Researcher: The target is an MmpS family membrane protein from Streptomyces, possibly just one domain of it.

Target sequence: MSLQTRRRSRGTLYLALGGLAVACLGFGGGLWAKDHTVWFKRLRGGNAWFLTYQGGAVGGQGQATAVRYRFNPDSFQPVHHIARLGRTPLPWSAHALVNTGEVARVEVAPDAHTVATCRILLDDVRVVAEGRSPAPGRPAVCQVTTSSTPEKWPR

Starting minibinder: SEEEDDRLVDRFYDFVAELQERLARQGGPPSTARDRLHDRLIMIAYRLGRRSPEAFRRFVRAFFAALQ

Predicted complex (target, then binder):
Amino acid sequence: MSLQTRRRSRGTLYLALGGLAVACLGFGGGLWAKDHTVWFKRLRGGNAWFLTYQGGAVGGQGQATAVRYRFNPDSFQPVHHIARLGRTPLPWSAHALVNTGEVARVEVAPDAHTVATCRILLDDVRVVAEGRSPAPGRPAVCQVTTSSTPEKWPR
Amino acid sequence: SEEEDDRLVDRFYDFVAELQERLARQGGPPSTARDRLHDRLIMIAYRLGRRSPEAFRRFVRAFFAALQ
């Protein structure tokens, strides 16, 4: 997108850049401090943990009528999203990032004759939560609250 | 430069957020080889970032260089 898109008004461009420059003088001290803030806020892959949610069925294969799981799309905001899945074959898995201090949660609602299971793994290797339906047709729920100290997460 | 690294890191976080939202809408594991690779690379990036911010930045640079 080079020089074009319709216009060659350098005056309009310089007024826009001048306005930005004045705004940046207001936030210029902020820009200087931003180098340190970017260091703390953005450099460690955020304050988030790479998790694997798993759903299964006793007996090997089955169907979930619904699966729901929590994740944080933005490592720097305390806003979570909930993925809501309809009918889903079991076994099932999904990867998700969950911010430090947030709740990782998965709920697997199976068919009426199925006992569902769930697990949450850290980094695809370490089981940090396991669960099982209390009865056929009832959901399996797995949950853990993350922290900066993953060796202290509940097992 | 450090300014370019900051822009690449911001792009990486946007990419991660977009991939997570897309996979959440699909409702399952990544269905394409590309998305499976990207999920694995995201895991590596976040593991590196826990240990070293500098390793994370180098990884993000390499990630975008490989996309070209």

What is the site like?

Modeller: It spans strands bearing F50, F71, H95 and L97, loops carrying P73, D74, F76 and D123, and a helical stretch around R42. The binder meets it with three helices and a loop. All structures and effects on binding here are computed, not measured.

Researcher: What does G28Y+R50E do in the opening round?

Modeller: Predicted affinity falls sharply, and the model cannot place the binder reliably. Binder G28, in the loop, only grazes target W92 and S93, while binder R50 in helix 2 packs on target W49 and forms a salt bridge with D123. Glutamate could repel that aspartate and tyrosine could crowd the loop, but their effects cannot be separated.

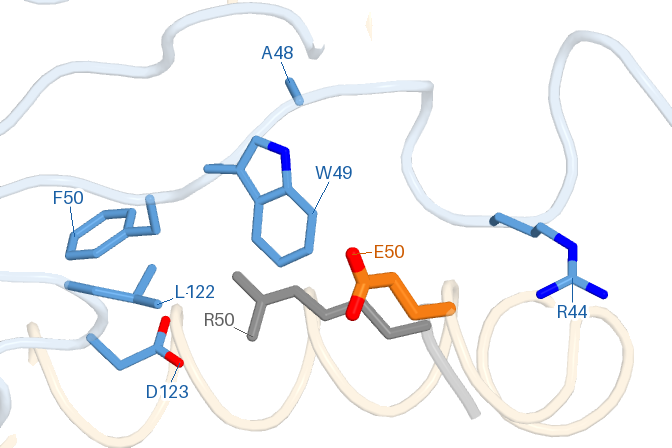
R50E near target W49 and D123, overlaid on the earlier pose, with the old side chain gray, the new one orange and target residues blue. Here and below, any dashes link polar atoms that lie close in one sampled model; the text goes by what most predictions agree on, which may be fewer bonds.

Researcher: And Y13W, in helix 1?

Modeller: Predicted affinity is much lower, with no dependable pose. The tyrosine lies against target F76 and hydrogen-bonds to the backbone of R42, G45 and G46. Tryptophan is bulkier and lacks the hydroxyl, so it probably cannot reproduce that fit.

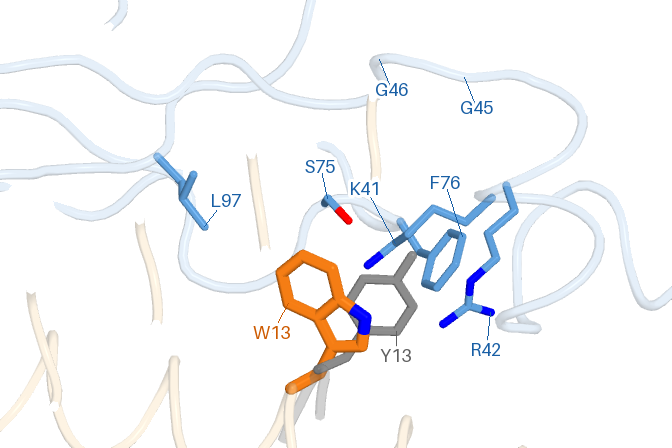
Y13W beside target R42, G45, G46 and F76.

Researcher: What about Y13R+R57H?

Modeller: Predicted affinity rises greatly, making this the incumbent. Binder R13 gives up the tyrosine's backbone bonds but still packs on target F76 and adds a salt bridge with D74. In helix 3, H57 has no steady contact where arginine touched target L43.

The pose also shifts. Binder V9, D39 and I42 gain packing on target F76, F50 and L97 respectively, while binder D10 loses its salt bridge to target R42 and binder R50 its backbone bond to R44. The D74 pairing is a plausible cause, though this round alone cannot assign credit.

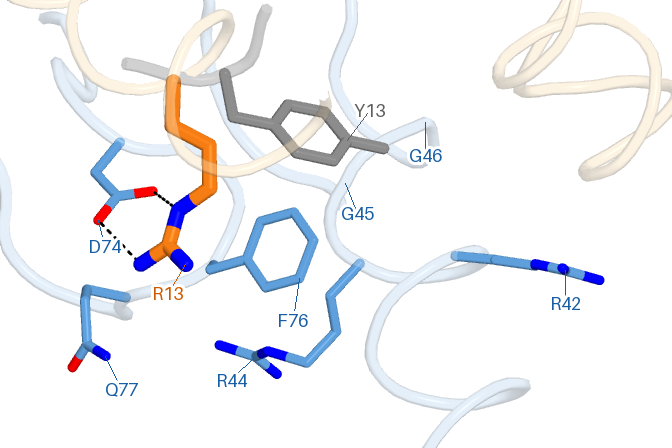
Y13R with target D74 and F76.

Researcher: How does G27L fare on that background?

Modeller: It brings a steep fall in predicted affinity and leaves the pose uncertain. The backbone of binder G27 hydrogen-bonds to target W92. Glycine permits close approaches and unusual backbone angles, either of which leucine may prevent.

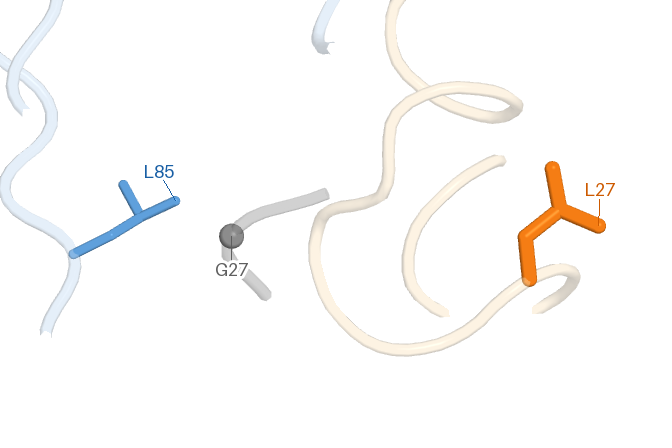
G27L near target L85, overlaid on the earlier pose.

Researcher: What happens with Y46S?

Modeller: Predicted affinity drops a long way, and no trustworthy pose emerges. From helix 2, the tyrosine packs against target G46, A48 and L97 and hydrogen-bonds to S75. Serine keeps a hydroxyl, but presumably lacks both the reach for that bond and the bulk to fill the space.

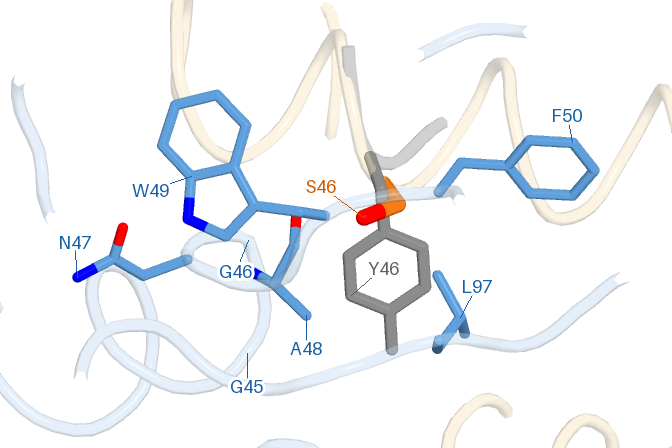
Y46S among target G46, A48 and L97, overlaid on the earlier pose.

Researcher: And Q20N, which keeps the amide?

Modeller: Predicted affinity is far lower, without a convincing placement. Binder Q20 in helix 1 rests on target F71 and L97 and hydrogen-bonds to the backbone of N72 and L97. Backbone partners have little freedom to move, so an amide one carbon shorter probably cannot reach them.

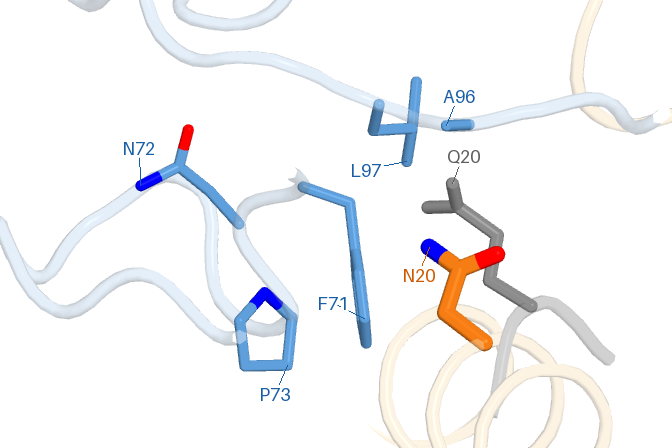
Q20N with target F71, N72 and L97.

Researcher: What does P29Q do in the loop?

Modeller: Predicted affinity rises, and the variant becomes the incumbent. Proline only brushes target S93, whereas glutamine hydrogen-bonds to its backbone. Unlike proline, glutamine can donate hydrogen bonds, which likely suits this strand. The gain comes although binder M43 loses its packing on target D123.

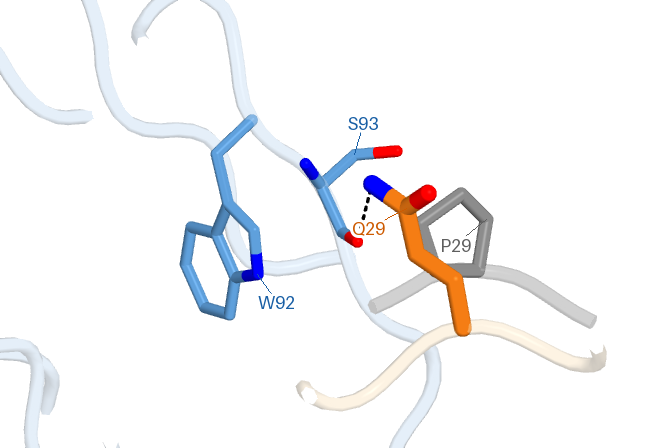
P29Q beside target W92 and S93.

Researcher: What if position 13 goes back, with R13Y?

Modeller: Predicted affinity falls heavily. Tyrosine packs on target G46 and F76 and bonds to the G46 backbone, but the D74 salt bridge is gone. Binder V9 also loses its packing on target F76, and binder Y46 on S75. Since H57 stays, this isolates arginine's advantage and suggests that its charge serves better here than an aromatic ring.

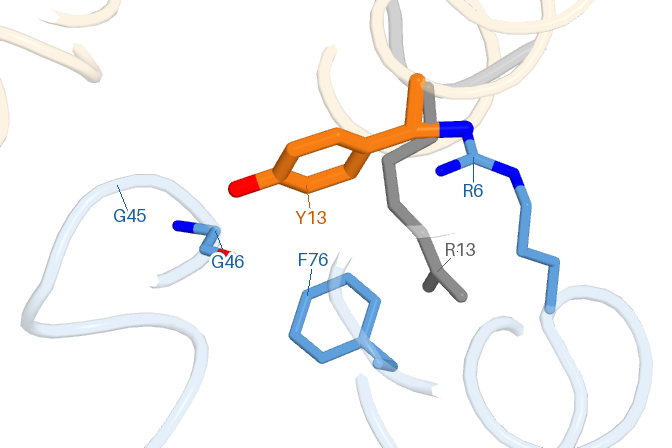
R13Y near target G46 and F76, with the old binder overlaid on the new pose.

Researcher: And A24G, further along helix 1?

Modeller: The result is much lower predicted affinity. Alanine packs on target F71 and A83, while glycine makes only glancing contact with Y69, A83 and L85. The methyl group seems to fill a small hydrophobic gap, and glycine may also loosen the helix.

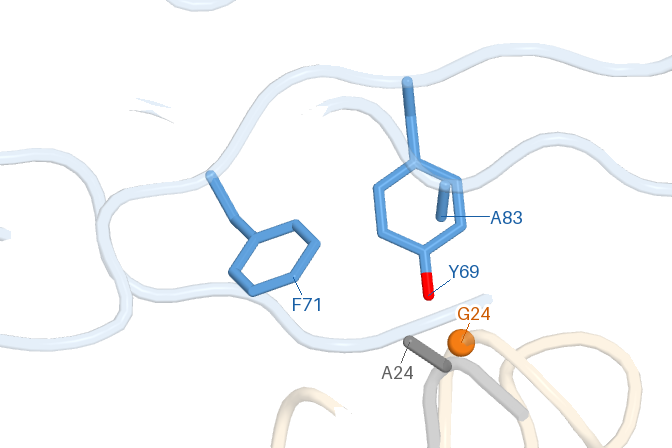
A24G with target Y69, F71 and A83.

Researcher: How about Q20I+G28I?

Modeller: Predicted affinity plunges, and the binder has no reliable placement. Isoleucine cannot make binder Q20's side-chain bonds to the target N72 and L97 backbone. At binder G28, which skims target S93, A94 and H95, a branched side chain may not fit. Either edit could be responsible.

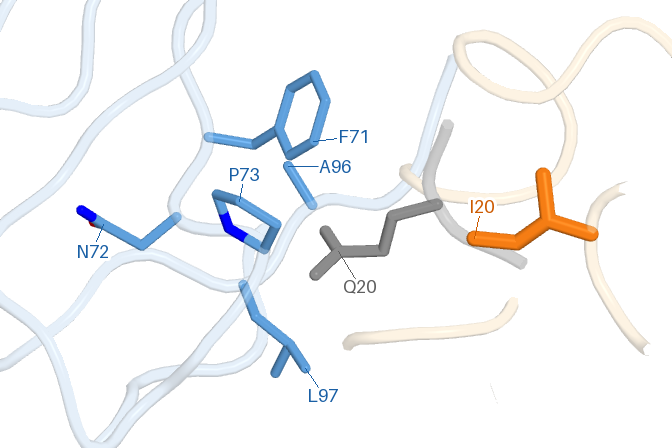
Q20I near target F71, N72 and L97, overlaid on the earlier pose.

Researcher: What follows from A17D?

Modeller: A large fall in predicted affinity, again with an unresolved pose. This helix 1 alanine packs on target P73. Aspartate would press a charge against that nonpolar ring, close to acidic D74, which probably costs both hydration and repulsion.

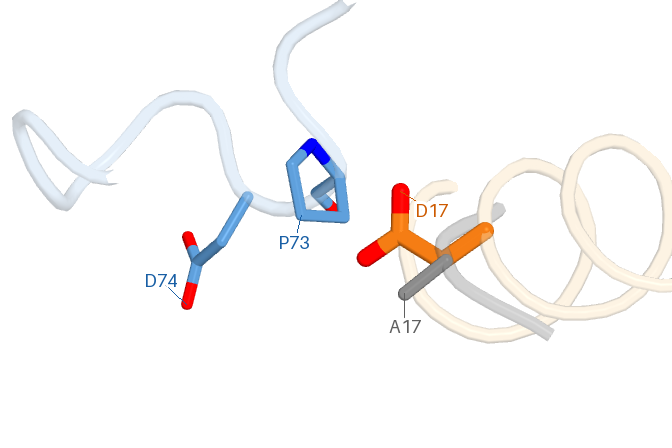
A17D beside target P73 and D74.

Researcher: And Q29S+R47M?

Modeller: Predicted affinity is far lower, and the pose shifts. Binder S29 keeps a hydrogen bond to the target S93 backbone, and M47 in helix 2 packs on target D123, which arginine only grazed. Those contacts do not explain the loss. Removing a positive charge near D123 might matter, but neither edit is isolated.

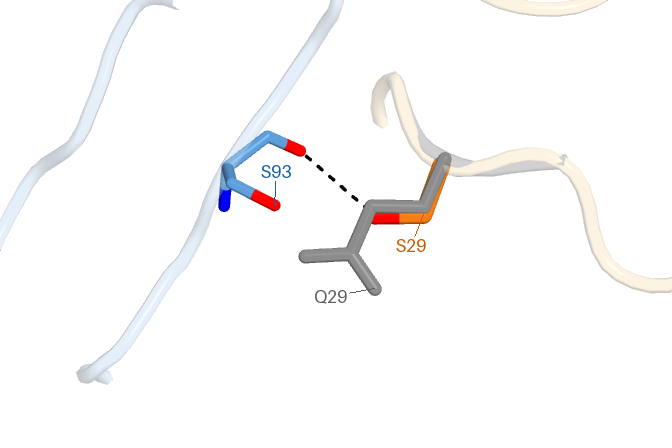
Q29S at target S93, with the old binder overlaid on the new pose.

Researcher: What does V16M do in helix 1?

Modeller: Predicted affinity falls markedly. Valine has only slight contact with target P73 and L97, while methionine packs on L97. The added contact gives no obvious reason for a fall, though the longer chain may crowd a patch that binder Q20, I42 and Y46 already use.

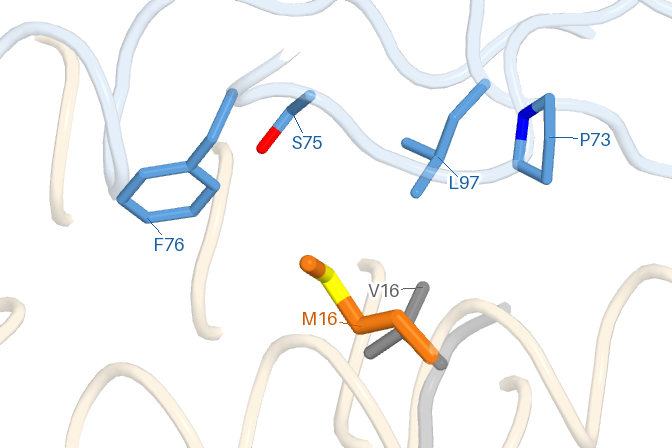
V16M near target P73 and L97.

Researcher: And E21D?

Modeller: Predicted affinity is about the same, so the incumbent stays. Glutamate on helix 1 packs on target F71 and H81 and hydrogen-bonds to H81. Aspartate keeps the bond without the packing, suggesting that the packing contributes little.

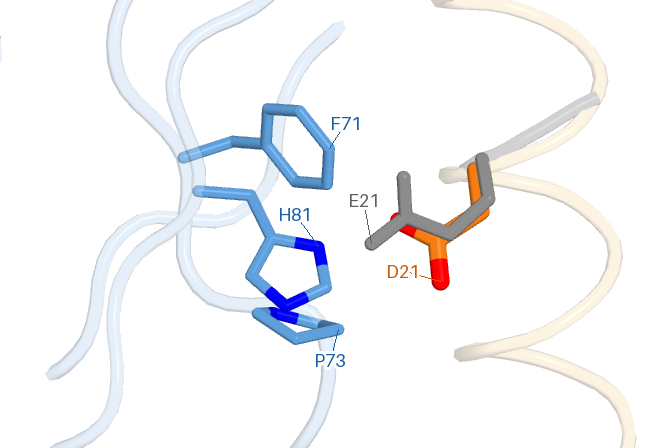
E21D with target F71 and H81.

Researcher: What about S31A, in the loop?

Modeller: It leaves predicted affinity essentially level and is not carried forward. Neither side chain touches the target steadily, so the hydroxyl appears dispensable. Binder E21 loses its packing on target H81 at no evident cost.

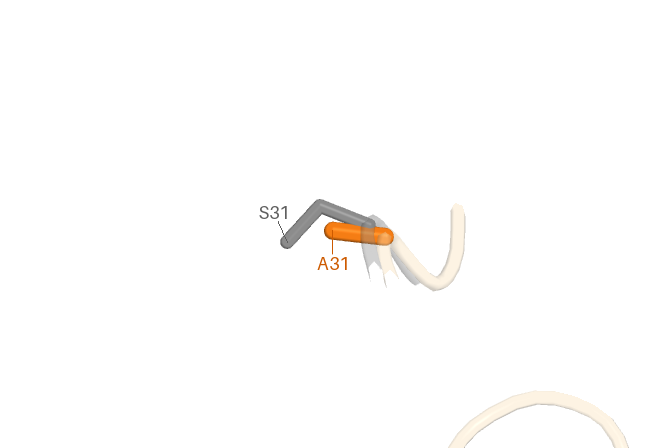
S31A, with no target residue near enough to draw.

Researcher: How does D10E compare?

Modeller: Predicted affinity hardly moves, and the incumbent keeps D10. That helix 1 aspartate now forms a salt bridge with target K41, whereas glutamate finds no lasting partner. The bridge seems to add little, perhaps because water competes for both charges.

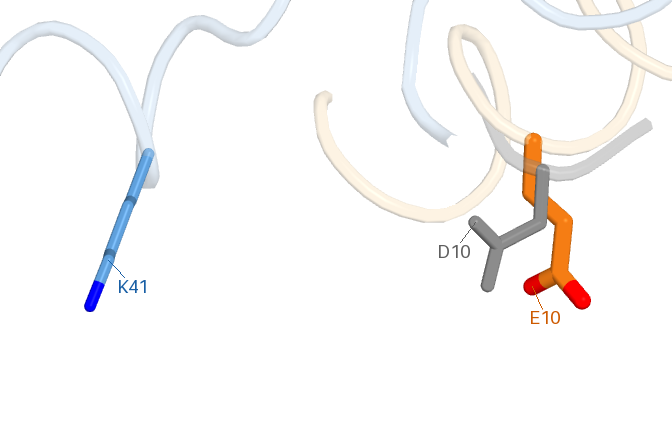
D10E near target K41.

Researcher: And D39T, in helix 2?

Modeller: Predicted affinity is higher, and this becomes the incumbent. Aspartate packs on target H95 and hydrogen-bonds to it, while threonine gives up that bond and packs on both H95 and F50. A neutral side chain with a methyl group probably suits these rings better. Binder G28 also gains a backbone-to-backbone bond with target H95, while binder E21 stops packing on H81.

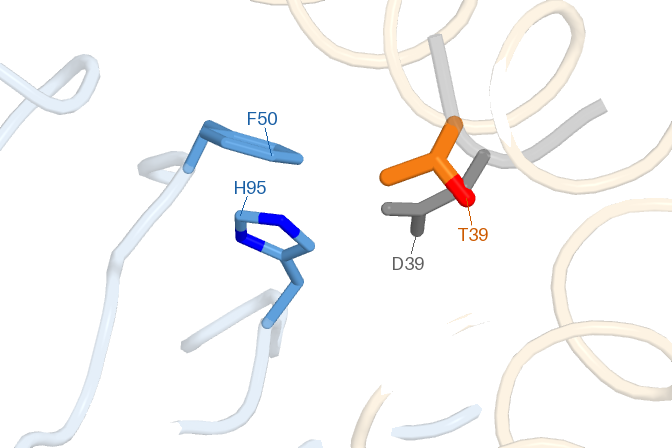
D39T with target F50 and H95.

Researcher: What does M43R do on the same helix?

Modeller: Predicted affinity holds roughly steady, so methionine stays. It packs on target F50 and D123, whereas arginine keeps the F50 contact and forms a salt bridge with D124. Either long side chain apparently covers the ring, and the new charge pair brings no clear benefit.

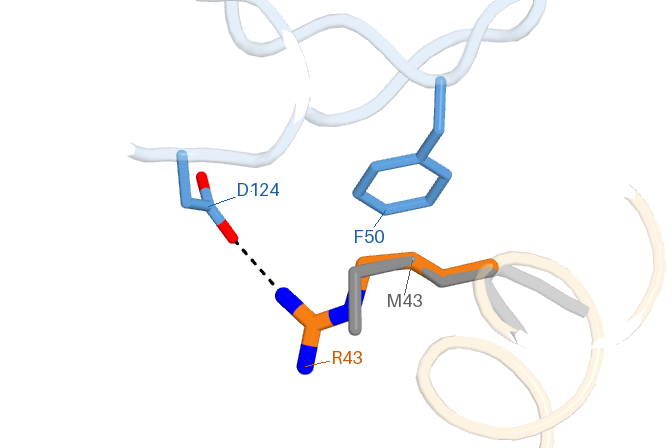
M43R near target F50 and D124, with the old binder overlaid on the new pose.

Researcher: Which design is best overall?

Modeller: The one carrying Y13R+P29Q+D39T+R57H. Its predicted affinity is far higher than the starting design's, and its interface is modelled with confidence.

Final sequence: SEEEDDRLVDRFRDFVAELQERLARQGGQPSTARDRLHTRLIMIAYRLGRRSPEAFHRFVRAFFAALQ

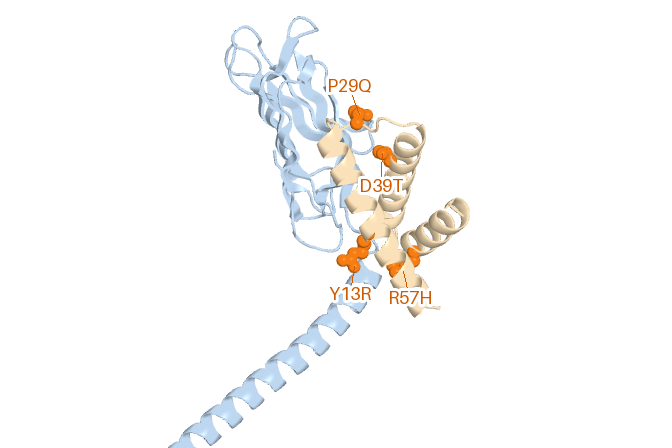
The final complex, with the target pale blue, the binder pale orange and the side chains that differ from the start as orange spheres.

Researcher: So what does this target want from a binder?

Modeller: On helix 1, the predictions favor arginine at 13 to pair with target D74 and lie on F76, and glutamine at 20 to reach the backbone of N72 and L97. Alanines at 17 and 24 fit against target P73 and F71. In the loop, they favor glycine at 27 and glutamine at 29, bonding to target W92 and S93. On helix 2, they favor threonine at 39 against target F50 and H95, and tyrosine at 46 to cover A48 and L97 and bond to S75.

Binder G28, R47 and R50 seem worth keeping, with the glycine bonded to target H95 and the arginines paired with D123, although none is edited alone. Positions 10, 21, 31 and 43 tolerate the substitutions tried.

The predictions argue against aromatics at 13, aspartate at 17, methionine at 16, leucine at 27, and shortening the side chains at 20, 24 or 46. They reward a close fit with well-placed polar groups, and an extra contact or salt bridge does not by itself raise predicted affinity.